# Nanobody variants against S-protein homolog 13

The target is S-protein homolog 13 (SPH13) from Arabidopsis thaliana.

Target sequence: GRLELKNEISGVASVRKAKLAVRCWSNEDDLGWNMLKPKQSRIWKFTTMNMWPFQKTEFRCQFRSGFGTTNEDVVTVFSVKDGFRKQCGVGGDECFWVAKRDGFYLRRIVKDGGGDSRKKYVDVLKSKWVWKW

Starting nanobody, numbered sequentially rather than by an antibody scheme: QVQLQESGGGLVQAGGSLRLSCAASGFTFQEYIMGWYRQAPGKEREFVAAIATNDSTYYADSVKGRFTISRDNAKNTVYLQMNSLKPEDTAVYYCATMNYDFEDYEYKFDHWGQGTQVTVSS

Every structure and every effect on binding described here comes from computation, not from experiment.

## Round 1: N99A and Y105I

Both changes lie in the binder's CDR3. N99 rests against the target's helical R16, while Y105 contacts target A21, W33, N34 and M35 and hydrogen-bonds to the M35 backbone. Under N99A and Y105I, predicted affinity for the target goes down sharply.

The variant cannot be placed reliably on the target. Losing the tyrosine's ring and hydroxyl is a plausible cause, but N99A may also contribute. The starting design remains the incumbent.

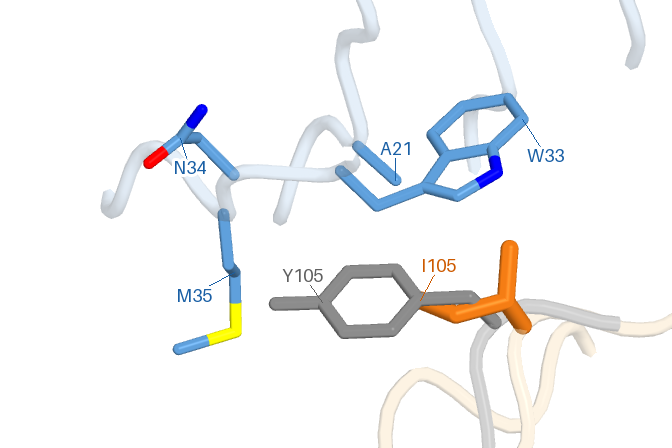
Y105I is shown with target A21, W33, N34 and M35 in blue, the old side chain in gray and the new one in orange. Here and below, any dashes link polar atoms that lie close in one sampled model; some don't hold up in repeat predictions, and the text doesn't count them.

## Round 2: T53V and F102Y

Binder T53, in CDR2, touches target F67, and F102, in CDR3, lies against target K19, L20, A21 and M35. Where T53V and F102Y are made, this binder's modelled affinity slips.

The pose is too uncertain to assign new contacts. An added hydroxyl may suit the largely nonpolar patch at position 102 poorly, although the valine could equally be responsible. Neither change is kept.

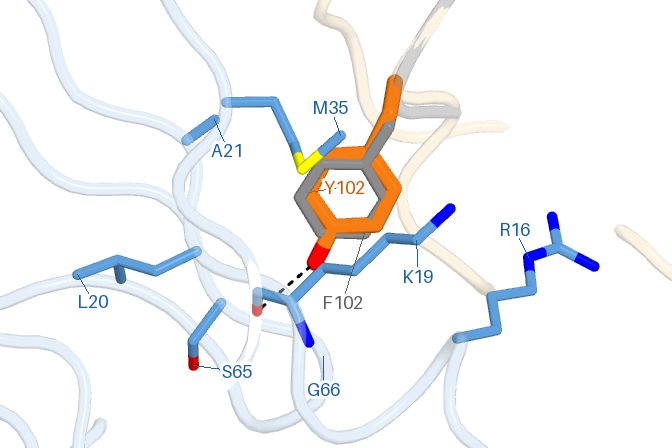
F102Y is shown with target residues including K19, L20, A21 and M35.

## Round 3: N99S and F102Y

This round shortens binder N99, which touches target R16, and again replaces the phenylalanine beside target K19, L20, A21 and M35. Together, N99S and F102Y make predicted binding much weaker.

No dependable pose emerges. The deeper fall than in round 2 hints that position 99 is sensitive, but neither change is tested alone. The incumbent stands.

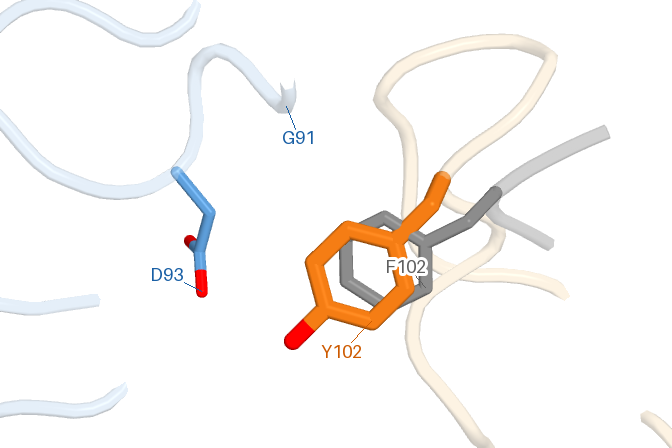
F102Y is shown with target G91 and D93, with the old binder laid onto the new pose.

## Round 4: A52S and N99D

Binder A52, in CDR2, only grazes target W131, and N99 sits against target R16. Under A52S and N99D, computed affinity for the target goes up.

S52 contacts target W131 and W133, while D99 stays against R16 and forms salt bridges with target R16 and K17. Binder M98 loses touch with W133. A carboxylate facing these basic helix residues is an attractive explanation, though the serine may share the credit. Both changes enter the incumbent.

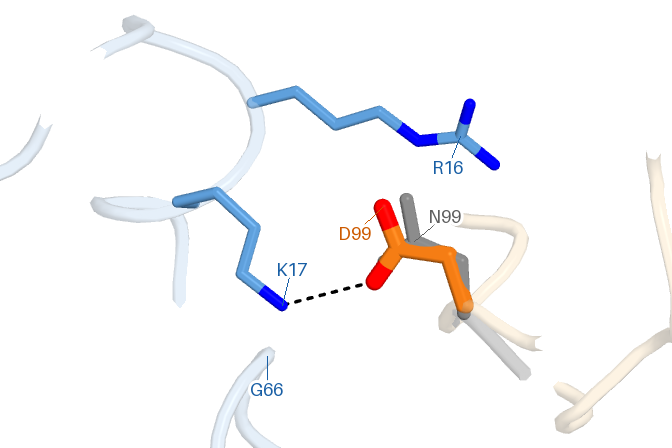
N99D is shown with target R16, K17 and G66.

## Round 5: S56M

Binder S56, in CDR2, hydrogen-bonds to target W133. Where S56M is made, this binder's predicted affinity is essentially preserved.

Methionine gives up that bond and leans on target V130. Binder M98 regains contact with W133, while binder Y100 loses a backbone hydrogen bond to target R16. The gains and losses appear to cancel, and the incumbent keeps serine.

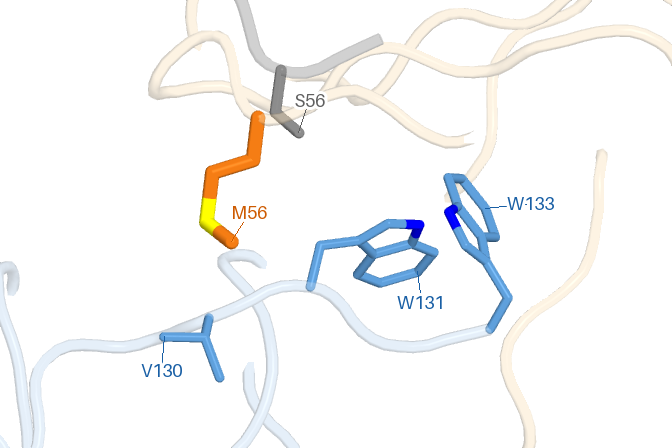
S56M is shown with target V130, W131 and W133.

## Round 6: S56K

The same binder serine, bonded to target W133, becomes a long, positively charged lysine. S56K makes little difference to modelled binding.

K56 finds no lasting partner. Binder M98 again reaches W133, but target R16 loses its packing with binder D99 and its salt bridge with binder D110. The contacts do not explain why these losses cost so little. The change is not retained.

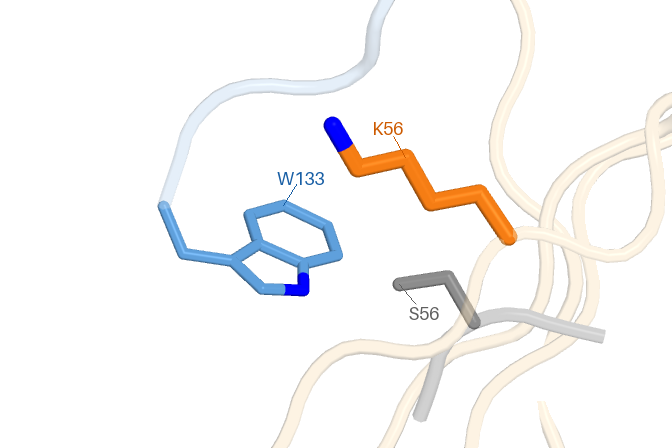
S56K is shown with target W133.

## Round 7: S56F

An aromatic ring now replaces the binder hydroxyl that bonds to target W133. Under S56F, affinity for the target is predicted to go up.

F56 lies against target K128 and V130. Elsewhere, binder I33 meets target F67, binder N54 hydrogen-bonds to the backbone of target W129, and binder Y58 reaches target K132. A rigid ring probably covers this surface better than flexible methionine or lysine. F56 joins the incumbent.

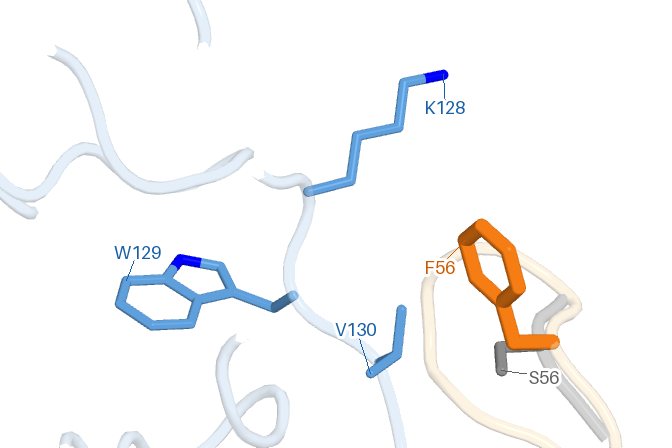
S56F is shown with target K128, W129 and V130, with the old binder laid onto the new pose.

## Round 8: M98Q

Binder M98, in CDR3, rests on target W131. Where M98Q is made, this binder's computed affinity is roughly preserved.

Glutamine keeps that contact and adds a hydrogen bond to W131. Binder E31 and Y105 gain packing with target K17 and M35, respectively, while binder I33, Y58 and Y107 lose it with target F67, K132 and W131. The exchange seems even, and methionine stays.

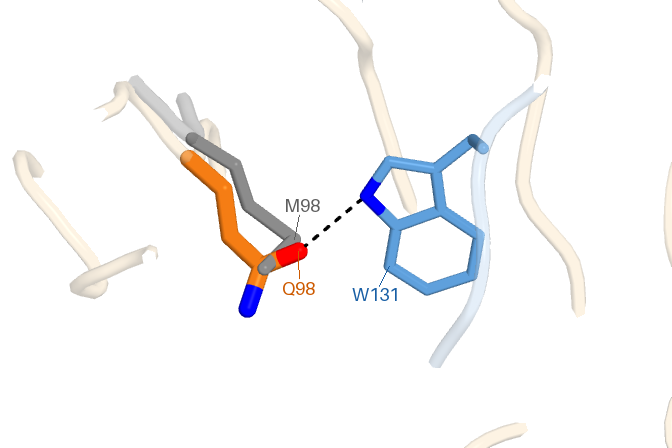
M98Q is shown with target W131.

## Round 9: M98F

The binder methionine beside target W131 becomes a bulkier phenylalanine. M98F makes predicted binding weaker.

F98 reaches both W131 and W133 of the target, but binder I33 parts from target F67. The ring may be too large to fit without disturbing its neighbors, offsetting the added contact. The incumbent is unchanged.

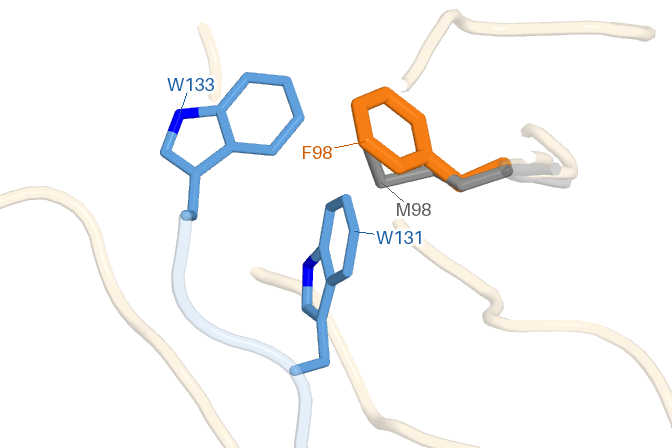
M98F is shown with target W131 and W133.

## Round 10: S52W

In the incumbent, binder S52 only brushes target W129, V130 and W131. Under S52W, modelled affinity for the target goes down steeply.

W52 presses on V130 and W131 and hydrogen-bonds to the backbone of target F67. Binder E31 and A50 gain contact with target K17 and W133, respectively. However, E31 and binder I33 both lose F67, and I33 also loses W131. The large indole probably wedges CDR1 away from these aromatic residues, and serine is retained.

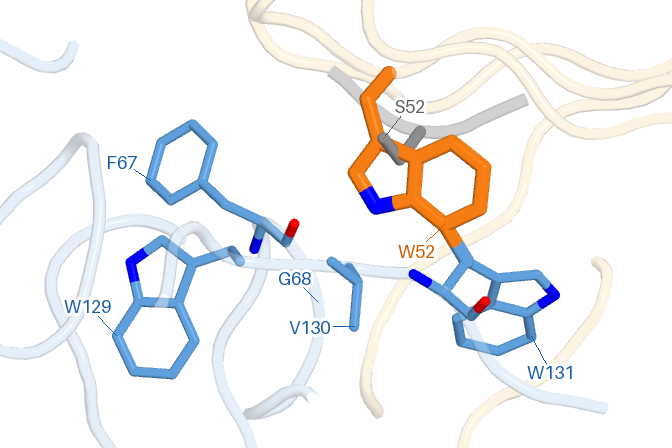
S52W is shown with target F67, G68, W129, V130 and W131.

## Round 11: M98I

Binder M98, still against target W131, is exchanged for a branched aliphatic residue. Where M98I is made, this binder's predicted affinity climbs.

I98 touches the same tryptophan, so the contacts alone do not explain the gain. Isoleucine may offer a nonpolar surface that is less mobile than methionine or glutamine, without the bulk of phenylalanine. I98 is carried forward.

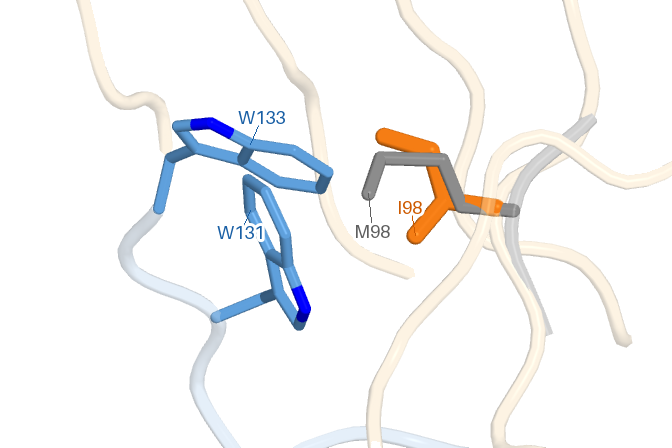
M98I is shown with target W131 and W133.

## Round 12: I33N

Binder I33, in CDR1, spans target F67 and W131. I33N makes computed binding far weaker.

Asparagine keeps W131 but loses F67. Binder F47, T53 and Y107 also lose packing with target W131, F67 and G68, respectively. New contacts from binder E31 to target K17, and from binder S52 and Y58 to W131, evidently do not compensate. A polar amide is probably a poor filler between aromatic rings. The incumbent keeps isoleucine.

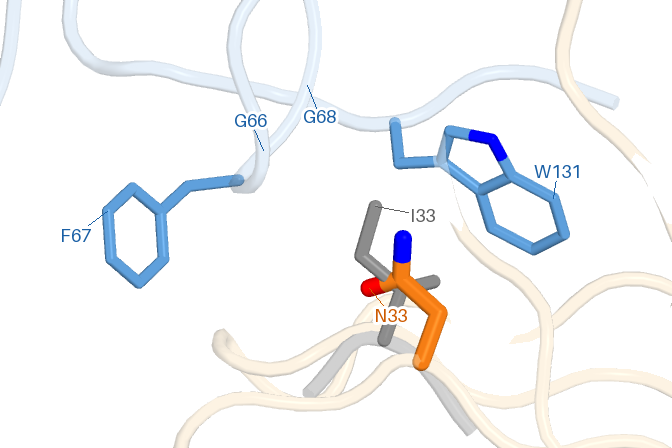
I33N is shown with target G66, F67, G68 and W131.

## Round 13: F56A

Binder F56 now covers target V130, W131 and K132. Under F56A, expected affinity for the target goes down.

Alanine makes no persistent contact. Binder Y58 leaves target W133 for W131, where it packs and hydrogen-bonds to the backbone. As in round 7, the result suggests that the ring at position 56 supplies useful packing. F56 stays.

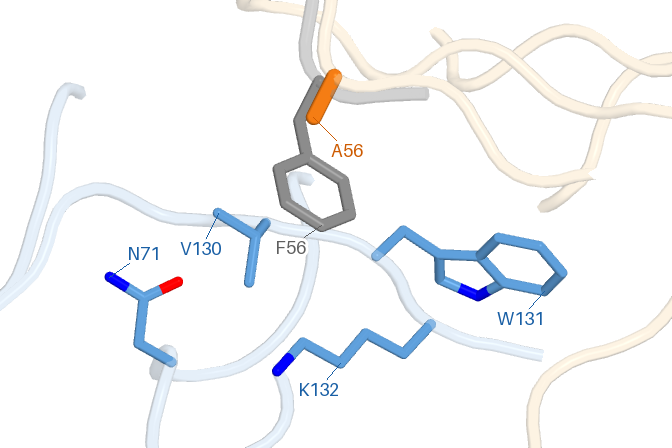
F56A is shown with target N71, V130, W131 and K132.

## Round 14: I33W and Y105F

Binder I33 contacts target F67 and W131, while binder Y105 lies against the target's A21, W33 and N34. Where I33W and Y105F are made, this binder's predicted affinity falls sharply.

The complex is too uncertain for its contacts to be read. Tryptophan may overfill the space at binder position 33, or the tyrosine hydroxyl may matter, and the pairing cannot separate these possibilities. Neither change is kept.

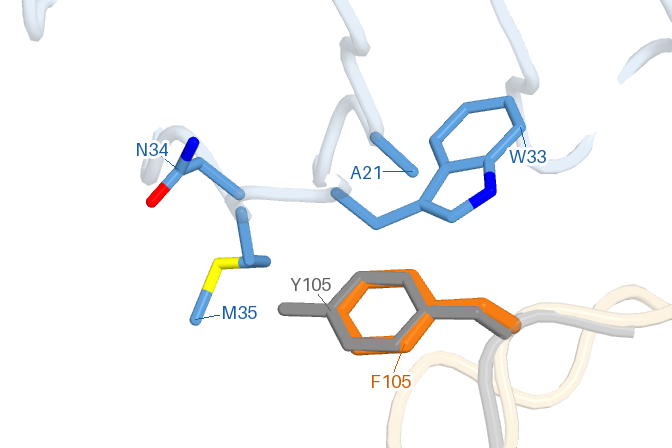
Y105F is shown with target A21, W33, N34 and M35.

## Final design

The best design overall carries A52S, S56F, M98I and N99D. It is predicted to bind far more strongly than the starting nanobody, and its interface is modelled with confidence.

Final sequence: QVQLQESGGGLVQAGGSLRLSCAASGFTFQEYIMGWYRQAPGKEREFVAAISTNDFTYYADSVKGRFTISRDNAKNTVYLQMNSLKPEDTAVYYCATIDYDFEDYEYKFDHWGQGTQVTVSS

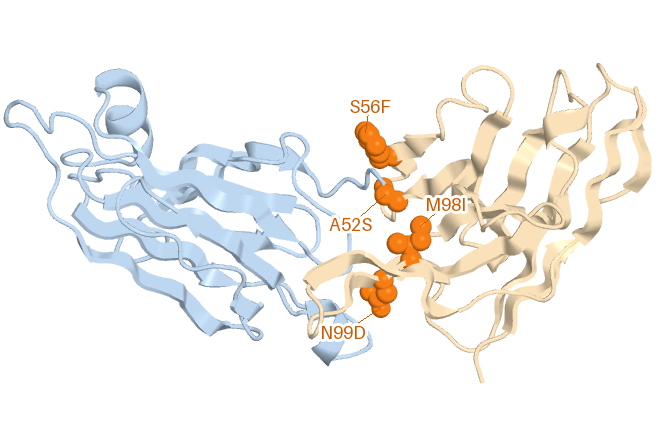
The whole final complex is shown with the target in pale blue, the binder in pale orange and the side chains that differ from the start as orange spheres.

## What SPH13 favors in a binder

The predictions favor closely fitted nonpolar side chains against the target loops bearing F67 and V130 to W133. On the binder, this means isoleucine at 33 to span F67 and W131, isoleucine at 98 against W131, and an aromatic ring at 56. Binder F47, Y58, Y107 and F109 add further aromatic contacts in this region, although none is varied.

At the target's basic R16 and K17, the modelled interface favors acidic partners, supplied by binder D99 and D110. The evidence for D99 is shared with A52S, and D110 is untested. Around target A21 and W33 to M35, the predictions support keeping binder F102 and Y105, with the caveat that each is changed only alongside another position.

The predictions disfavor tryptophan in place of a small residue at binder position 52, phenylalanine at 98, a polar amide at 33 and truncation of the ring at 56. Added bulk appears worthwhile only where it leaves the packing of binder I33 against target F67 and W131 intact.